The target is a YciI family protein from Burkholderiaceae, or possibly one domain of it: MEKKYFIFRGIDYAGSKWMREQLLPEHRIYVRKSGAVKMVHGGPLYDEAEEAIGSCLILEADSSADVGKWLSAEPFFHAGLFAITSVDCWGWTYGR

The starting binder is an antibody Fv: VH: EVKLEESGGGLVQPGGSMKLSCAASGFTISNRKMDWVRQSPEKGLEWVAEIGYKGLNYAIHYAESVKGRFTVSRDDSKSSVYLQMNSLRAEDTGIYYCSGFLGGYWGQGTLVTVSA VL: QVVLTQSPGIMSASPGEKVTITCSASSSLSYVYWFQQKPGTSPKLWIYSSSKLFSGVPARFRGSGSGTSYSLTISRMEAEDAATYYCQQNRKYPTTFGGGTKLEIK

In silico complex, binder last:
Amino acid sequence: MEKKYFIFRGIDYAGSKWMREQLLPEHRIYVRKSGAVKMVHGGPLYDEAEEAIGSCLILEADSSADVGKWLSAEPFFHAGLFAITSVDCWGWTYGR
Amino acid sequence: EVKLEESGGGLVQPGGSMKLSCAASGFTISNRKMDWVRQSPEKGLEWVAEIGYKGLNYAIHYAESVKGRFTVSRDDSKSSVYLQMNSLRAEDTGIYYCSGFLGGYWGQGTLVTVSA
Amino acid sequence: QVVLTQSPGIMSASPGEKVTITCSASSSLSYVYWFQQKPGTSPKLWIYSSSKLFSGVPARFRGSGSGTSYSLTISRMEAEDAATYYCQQNRKYPTTFGGGTKLEIK
Repeated sequence: MEKKYFIFRGIDYAGSKWMREQLLPEHRIYVRKSGAVKMVHGGPLYDEAEEAIGSCLILEADSSADVGKWLSAEPFFHAGLFAITSVDCWGWTYGR
Repeated sequence: EVKLEESGGGLVQPGGSMKLSCAASGFTISNRKMDWVRQSPEKGLEWVAEIGYKGLNYAIHYAESVKGRFTVSRDDSKSSVYLQMNSLRAEDTGIYYCSGFLGGYWGQGTLVTVSA
Repeated sequence: QVVLTQSPGIMSASPGEKVTITCSASSSLSYVYWFQQKPGTSPKLWIYSSSKLFSGVPARFRGSGSGTSYSLTISRMEAEDAATYYCQQNRKYPTTFGGGTKLEIK
């Protein structure tokens, strides 16, 4: 019954900047939709040269299964942008 | 260097079977959707099949023209994708490419000729 | 399914001529891709997001369009641009390609 939080982290394949550029408008629309999964925070990950190399999202959902379903339709994830991904159940203790 | 290489093409009679392979090197395909696309003089480029990766629950899509006759599969431990083609018809003749990265990379293609 | 109709099917151009190839979609799309293919080789991604040049593509190429109407333009034809050009959409299943435009050098 109580909502849970999940942290999604994805690291792009090398040479995939063009894919990120192409999909970004659809990604922005998708992550702002209301539904069973809500993105409460999100943004790109950067390397030391300040180049975007991935994404990090904080997601509110009932279960990890709901997050997995949501990710399967998310434009970046669906296209296979990320070489490495993780989803962790996350405790939001500060900054609420 | 990223490389896709198809193999397994050749001459086959109508009604026959053939299995195509696509081997990837220079990158990991385990988080990548992969596609088969064929080309013939009559129809040009024609998408055939897509296979999703683990994060997409390995979802598969087929062109209507091949549904029920072709089966796409993958073996991520071998960085390979396969196309099993059964009940082949003359109109299946063409060059078969594997493709990834939304068409950013293509193999060289393998020729399939279906002729009596 | 979304049908992509390319025009012309075949054309010739002299060096230095402006070339325009069109791609018409049977329903509205967010964007299309363009591929270049030379005989004996596989297609190469040429233009993505309707208008952005893929890595290594000469600046004389331009893509434009939205909705159901898209075009590829070469500002000044060069001999190396002789190839077949395909538009493609992968926004709606099934993925579809245009019929191709064969561009020849005079």

Residues are numbered sequentially along each chain, not by an antibody convention. The site on the target spans helical residues from S16 to E26 and from S72 to A79, the strand residues A83 to T85, and loop residues including Y13, G80 and F82. At the start, heavy CDR-H1 lies against target Y13 and the stretch from H78 to A83, CDR-H2 covers target F77, and CDR-H3 reaches target Y13, W18 and M19. The light chain meets target W18, E21, Q22 and E26.

All structures and outcomes here are computed predictions, not laboratory measurements. Each mutant is compared with its parent, the best design up to that point.

## Mutant 1: heavy N31→F

Heavy N31→F, in CDR-H1, is predicted to diminish binding. In the parent, the asparagine packs against target Y13 and A83 and hydrogen-bonds to the backbone of F82 and A83, while its own backbone bonds to Y13. Phenylalanine cannot make the side-chain bonds, which may explain the loss, but the mutant's pose is too uncertain to describe.

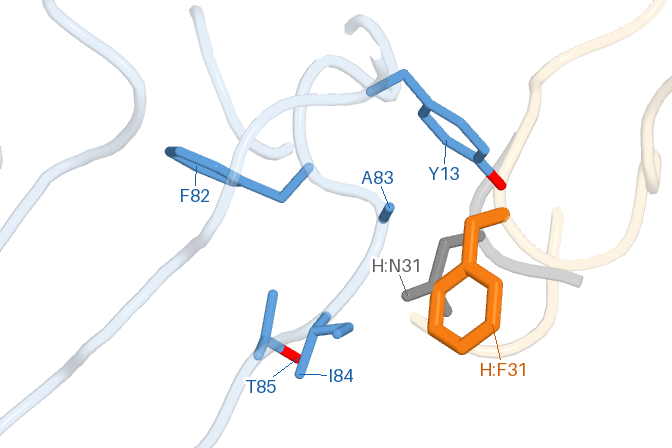
Heavy N31→F beside target Y13 and F82 to T85, with the old side chain gray, the new one orange and target residues blue. The close-ups each come from a single predicted structure, whose polar contacts are dashed; the text counts only contacts that most of the models share.

## Mutant 2: heavy K33→P

Heavy K33→P is predicted to boost binding. The lysine in CDR-H1 hydrogen-bonds to target H78 and packs against H78 and A79, whereas proline keeps only the A79 contact. A compact nonpolar ring may suit the alanine better than a long charged chain does, and it may also stiffen the loop. This mutant becomes the parent.

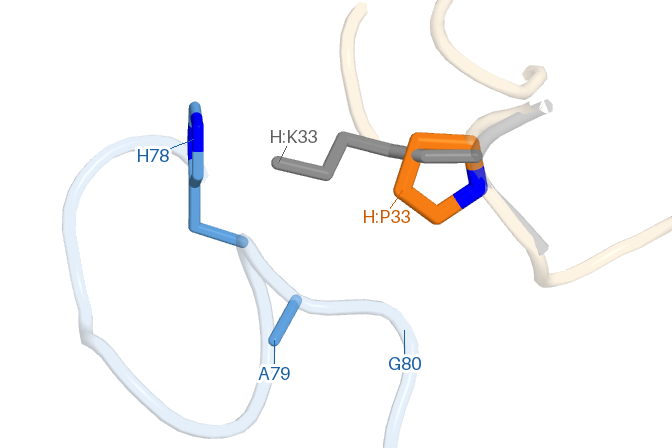
Heavy K33→P with target H78, A79 and G80.

## Mutant 3: heavy S30→T/Y53→F

Together, heavy S30→T/Y53→F are predicted to be advantageous. Heavy position 30 only grazes target Y13 with either residue. In CDR-H2, heavy F53 keeps the tyrosine's packing against target F77 and G80 but lacks the hydroxyl that bonded to the F77 backbone. Heavy L102 also loses contact with target L23, and light Y31 stops packing against target E26. These changes do not account for the gain, and neither edit can be credited alone. Both are carried forward.

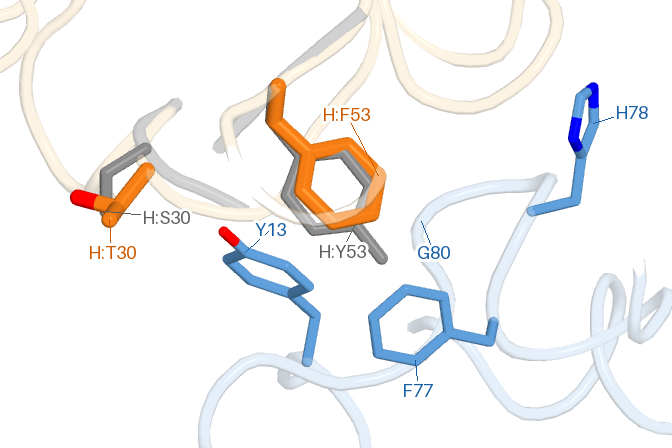
Heavy S30→T/Y53→F with target Y13, F77, H78 and G80.

## Mutant 4: light R91→H

Light R91→H is predicted to be tolerated, leaving binding about level. The arginine in CDR-L3 forms a salt bridge with target E26, while the shorter, mostly neutral histidine makes no lasting target contact. Light Y33 also loses its packing against target W18. The salt bridge appears to add little, perhaps because water competes for both charges. The parent is retained.

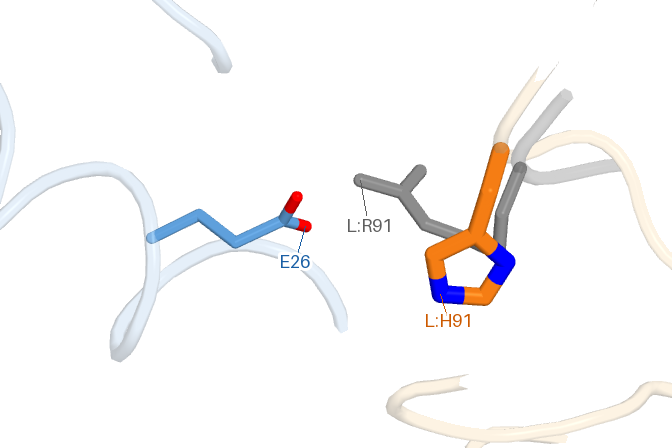
Light R91→H with target E26.

## Mutant 5: heavy N31→H

With heavy N31→H, binding is predicted to diminish. Histidine preserves the interactions with target Y13 and the bond to the A83 backbone, and it packs against A83, but the bond to the F82 backbone disappears. Elsewhere, light Y31 regains packing against target E26, and light K52 loses the packing and salt bridge it has with target E21 in the parent. Taken with the phenylalanine result, this suggests that a small amide fits this stretch of target backbone better than a ring.

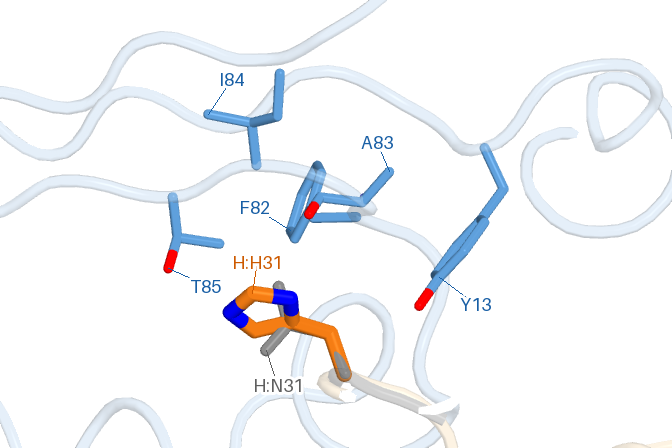
Heavy N31→H with target Y13 and F82 to T85.

## Mutant 6: heavy G55→D

Heavy G55→D, in CDR-H2, is predicted to be damaging. Glycine only brushes target S72 and F77, whereas aspartate packs against F77. A carboxylate is a poor partner for an aromatic face, but the cost could equally come from losing glycine's backbone freedom.

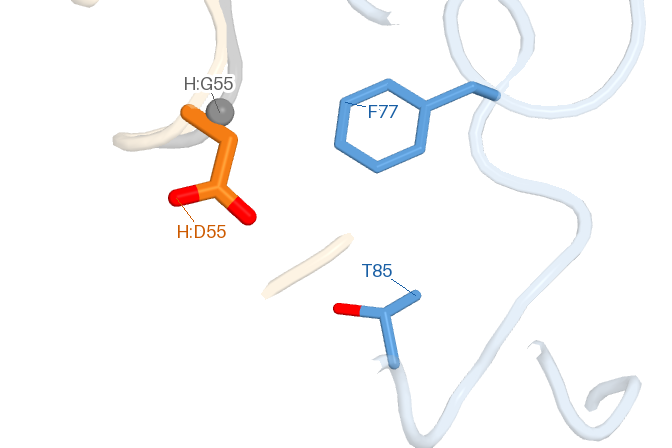
Heavy G55→D with target F77 and T85.

## Mutant 7: heavy R32→F

Heavy R32→F is predicted to diminish binding sharply. The arginine in CDR-H1 packs against target Y13 and M19 and hydrogen-bonds to the G80 backbone. Phenylalanine packs against Y13 and G80, giving up the bond and the M19 contact, and light K52 no longer packs against target E21. A broad, rigid ring may fit badly where a slender chain can bend.

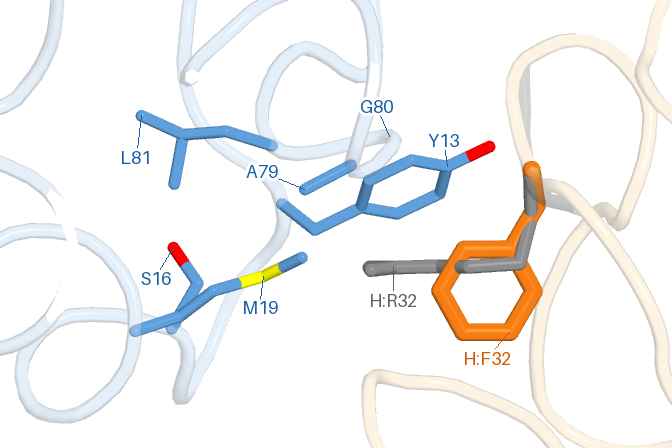
Heavy R32→F with target Y13, S16, M19 and A79 to L81.

## Mutant 8: heavy G55→S

Heavy G55→S is predicted to be severely damaging. Like aspartate, serine packs against target F77, which glycine scarcely reaches. Because it is small and neutral, charge cannot be the common cause. The loop may need a backbone conformation that only glycine adopts easily.

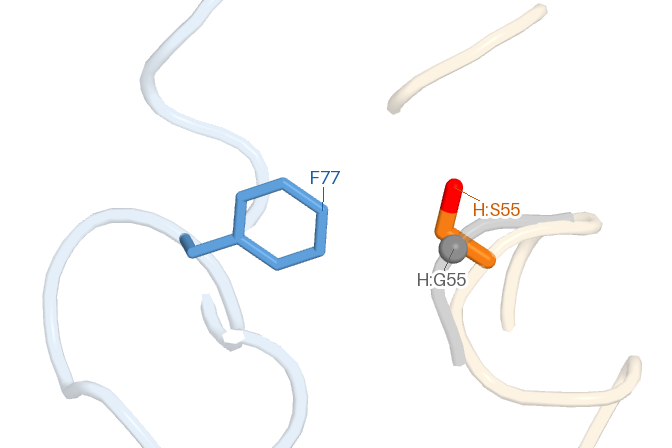
Heavy G55→S with target F77.

## Mutant 9: heavy G55→K

For heavy G55→K, the prediction is a large drop in binding. Lysine packs against target F77 and extends to a hydrogen bond with T85, while light K52 loses its contacts with target E21. Acidic, neutral and basic side chains all add contact here and all fare worse, which points to a constraint on loop shape or available room.

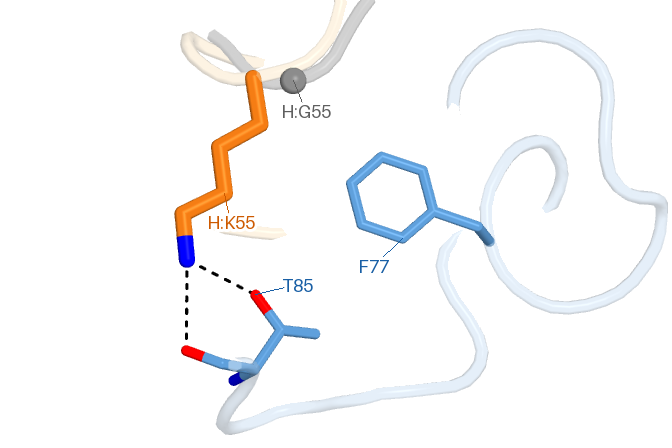
Heavy G55→K with target F77 and T85.

## Mutant 10: heavy I29→G/L56→E

The pair heavy I29→G/L56→E is predicted to diminish binding greatly. In the parent, heavy I29 hardly meets target Y13, while heavy L56 packs against target S72, F77 and H78. The mutant cannot be placed reliably on the target. Glycine may remove internal support from CDR-H1, and glutamate may bring an unwelcome charge to a largely aromatic patch, but the two effects cannot be separated.

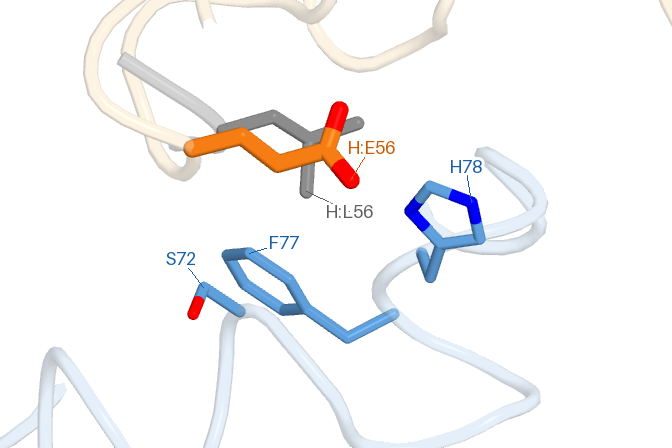
Heavy L56→E with target S72, F77 and H78.

## Mutant 11: heavy G55→F/light Y48→F

Heavy G55→F/light Y48→F is predicted to be highly damaging. Heavy F55 packs against target F77, and neighboring heavy L56 loses that contact. In the framework, light F48 keeps the packing against target W18 and Q22 and exchanges a hydrogen bond to E21 for packing. The result agrees with the other replacements of heavy G55, although neither edit is isolated here.

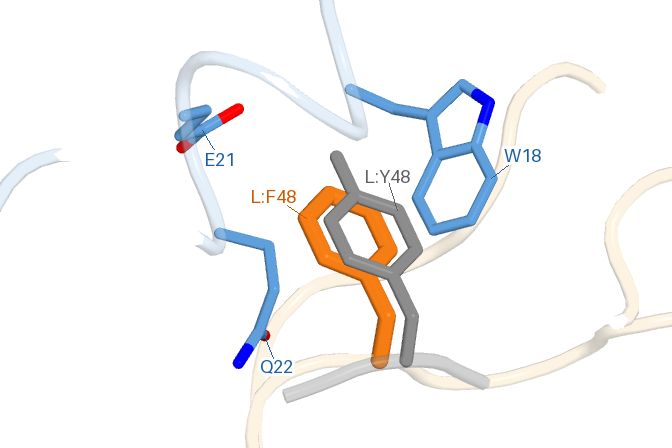
Light Y48→F with target W18, E21 and Q22.

## Mutant 12: light F54→R

Light F54→R, in CDR-L2, is predicted to diminish binding. Both side chains pack against target W18, but a neutral ring probably complements the indole better than a flexible, charged arginine. Light Y33 also loses its hydrogen bond to target Q22 and light K52 its contacts with target E21, while heavy L102 regains contact with target L23.

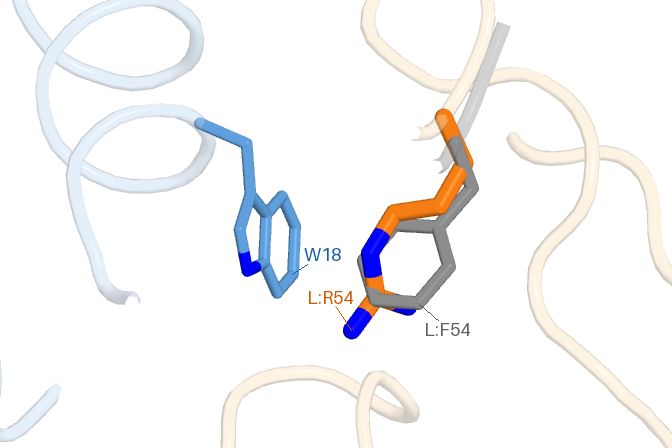
Light F54→R with target W18.

## Mutant 13: heavy F53→S

Binding is predicted to diminish steeply with heavy F53→S. Phenylalanine lies against target F77 and G80, whereas serine makes no persistent contact. Tyrosine and phenylalanine both cover this patch, so the ring they share is probably what the position needs.

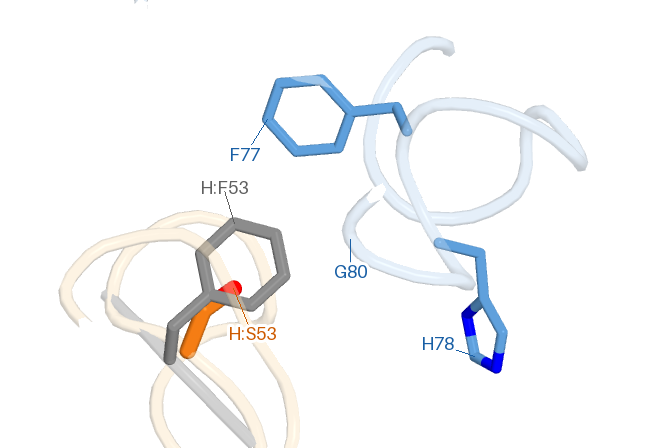
Heavy F53→S with target F77, H78 and G80.

## Mutant 14: light Y31→H

Light Y31→H is predicted to be damaging. The tyrosine in CDR-L1 hydrogen-bonds to target Q22 and E26 and packs against Q22. Histidine retains only the Q22 bond, and light Y33 loses its packing against target W18. The smaller ring seems to cover this polar helix face less well.

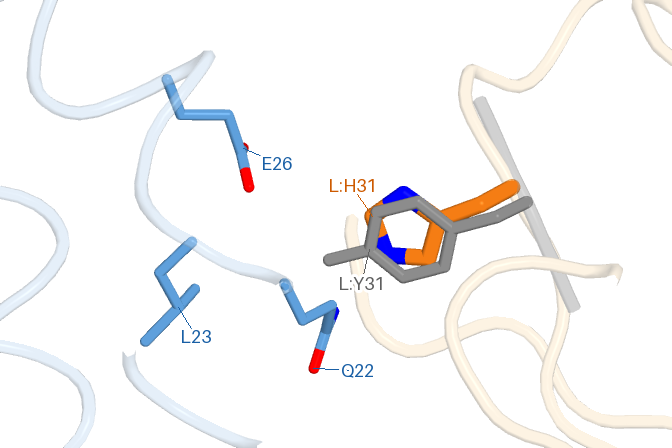
Light Y31→H with target Q22, L23 and E26.

## Mutant 15: heavy T30→R

Heavy T30→R is predicted to be tolerated, with essentially unchanged binding. Either residue only skims target Y13, so the side chain probably faces solvent. Heavy T28 gains packing against Y13, and light K52 loses its contacts with target E21. That loss therefore seems unlikely to explain the declines in other mutants by itself. The parent stays in place.

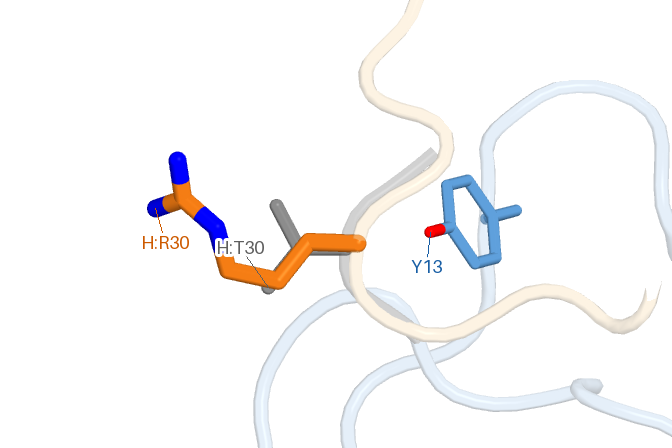
Heavy T30→R with target Y13.

## Mutant 16: heavy F53→S/F101→L

Heavy F53→S/F101→L is predicted to diminish binding strongly. Heavy position 53 gives up its packing against target F77 and G80, and position 101, in CDR-H3, gives up Y13 and M19. Neither replacement holds a stable contact, and light K52 again parts from target E21. Since heavy F53→S alone causes a large predicted loss, the cost of the leucine remains unclear.

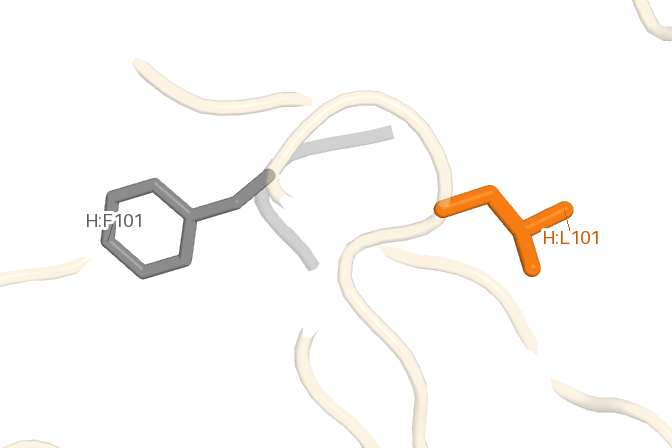
Heavy F101→L, with the old binder overlaid on the new pose and no target residue near enough to draw.

## Mutant 17: heavy R32→M

Heavy R32→M is predicted to boost binding. Methionine keeps the packing against target Y13 but drops the M19 contact and the bond to the G80 backbone. Other losses are heavy N31 packing against target Y13, heavy F53 packing against target G80, and the bond from light Y31 to target E26, so the contacts alone do not explain the gain. Phenylalanine also lacks the G80 bond, which suggests that shape separates the outcomes. Methionine is unbranched and flexible like arginine, with no charge to bury. The edit is kept.

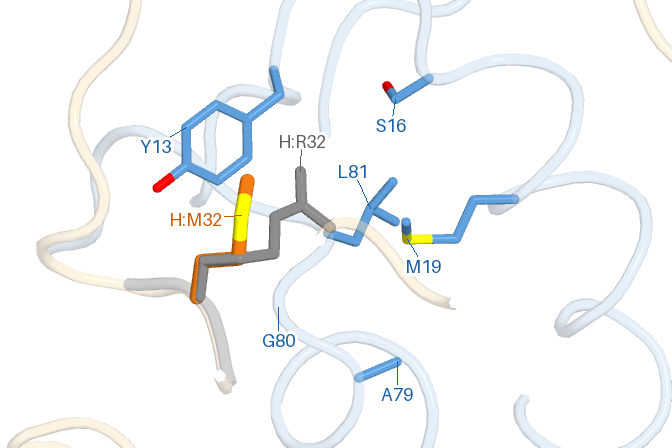
Heavy R32→M with target Y13, S16, M19 and A79 to L81.

## The final design

The best design overall is mutant 17, which carries heavy S30→T/R32→M/K33→P/Y53→F: VH: EVKLEESGGGLVQPGGSMKLSCAASGFTITNMPMDWVRQSPEKGLEWVAEIGFKGLNYAIHYAESVKGRFTVSRDDSKSSVYLQMNSLRAEDTGIYYCSGFLGGYWGQGTLVTVSA VL: QVVLTQSPGIMSASPGEKVTITCSASSSLSYVYWFQQKPGTSPKLWIYSSSKLFSGVPARFRGSGSGTSYSLTISRMEAEDAATYYCQQNRKYPTTFGGGTKLEIK

It is predicted to bind far better than the starting design, with moderate confidence in the modelled interface.

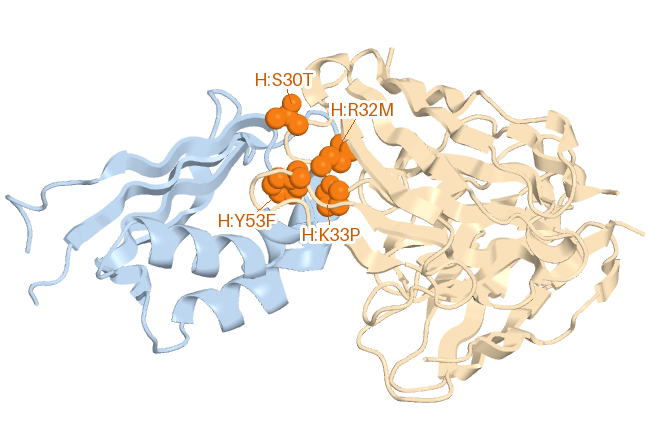
The final complex, with the target pale blue, the binder pale orange and side chains that differ from the start as orange spheres.

## What this target wants

The predictions favor nonpolar cover for the target's aromatic residues, supported by well-placed hydrogen bonds. Target Y13 is best met by flexible methionine at heavy 32, and target A79 by proline at heavy 33. Target F77 favors an aromatic ring at heavy 53, and target W18 prefers phenylalanine to arginine at light 54. The favored polar residues are asparagine at heavy 31, bonding to the backbone of target F82 and A83, and tyrosine at light 31, against target Q22.

In the final model, heavy L56 also covers target F77, heavy F101 and L102 cover target W18 and M19, and light Y33 and Y48 pack against target W18 and Q22. Their individual contributions are untested. Heavy 30 and light 91 appear more permissive.

The predictions argue against rings at heavy 31, phenylalanine at heavy 32, serine at heavy 53, and replacing glycine at heavy 55, even when the new side chain adds contact. On this target, they favor side-chain fit over the accumulation of polar contacts.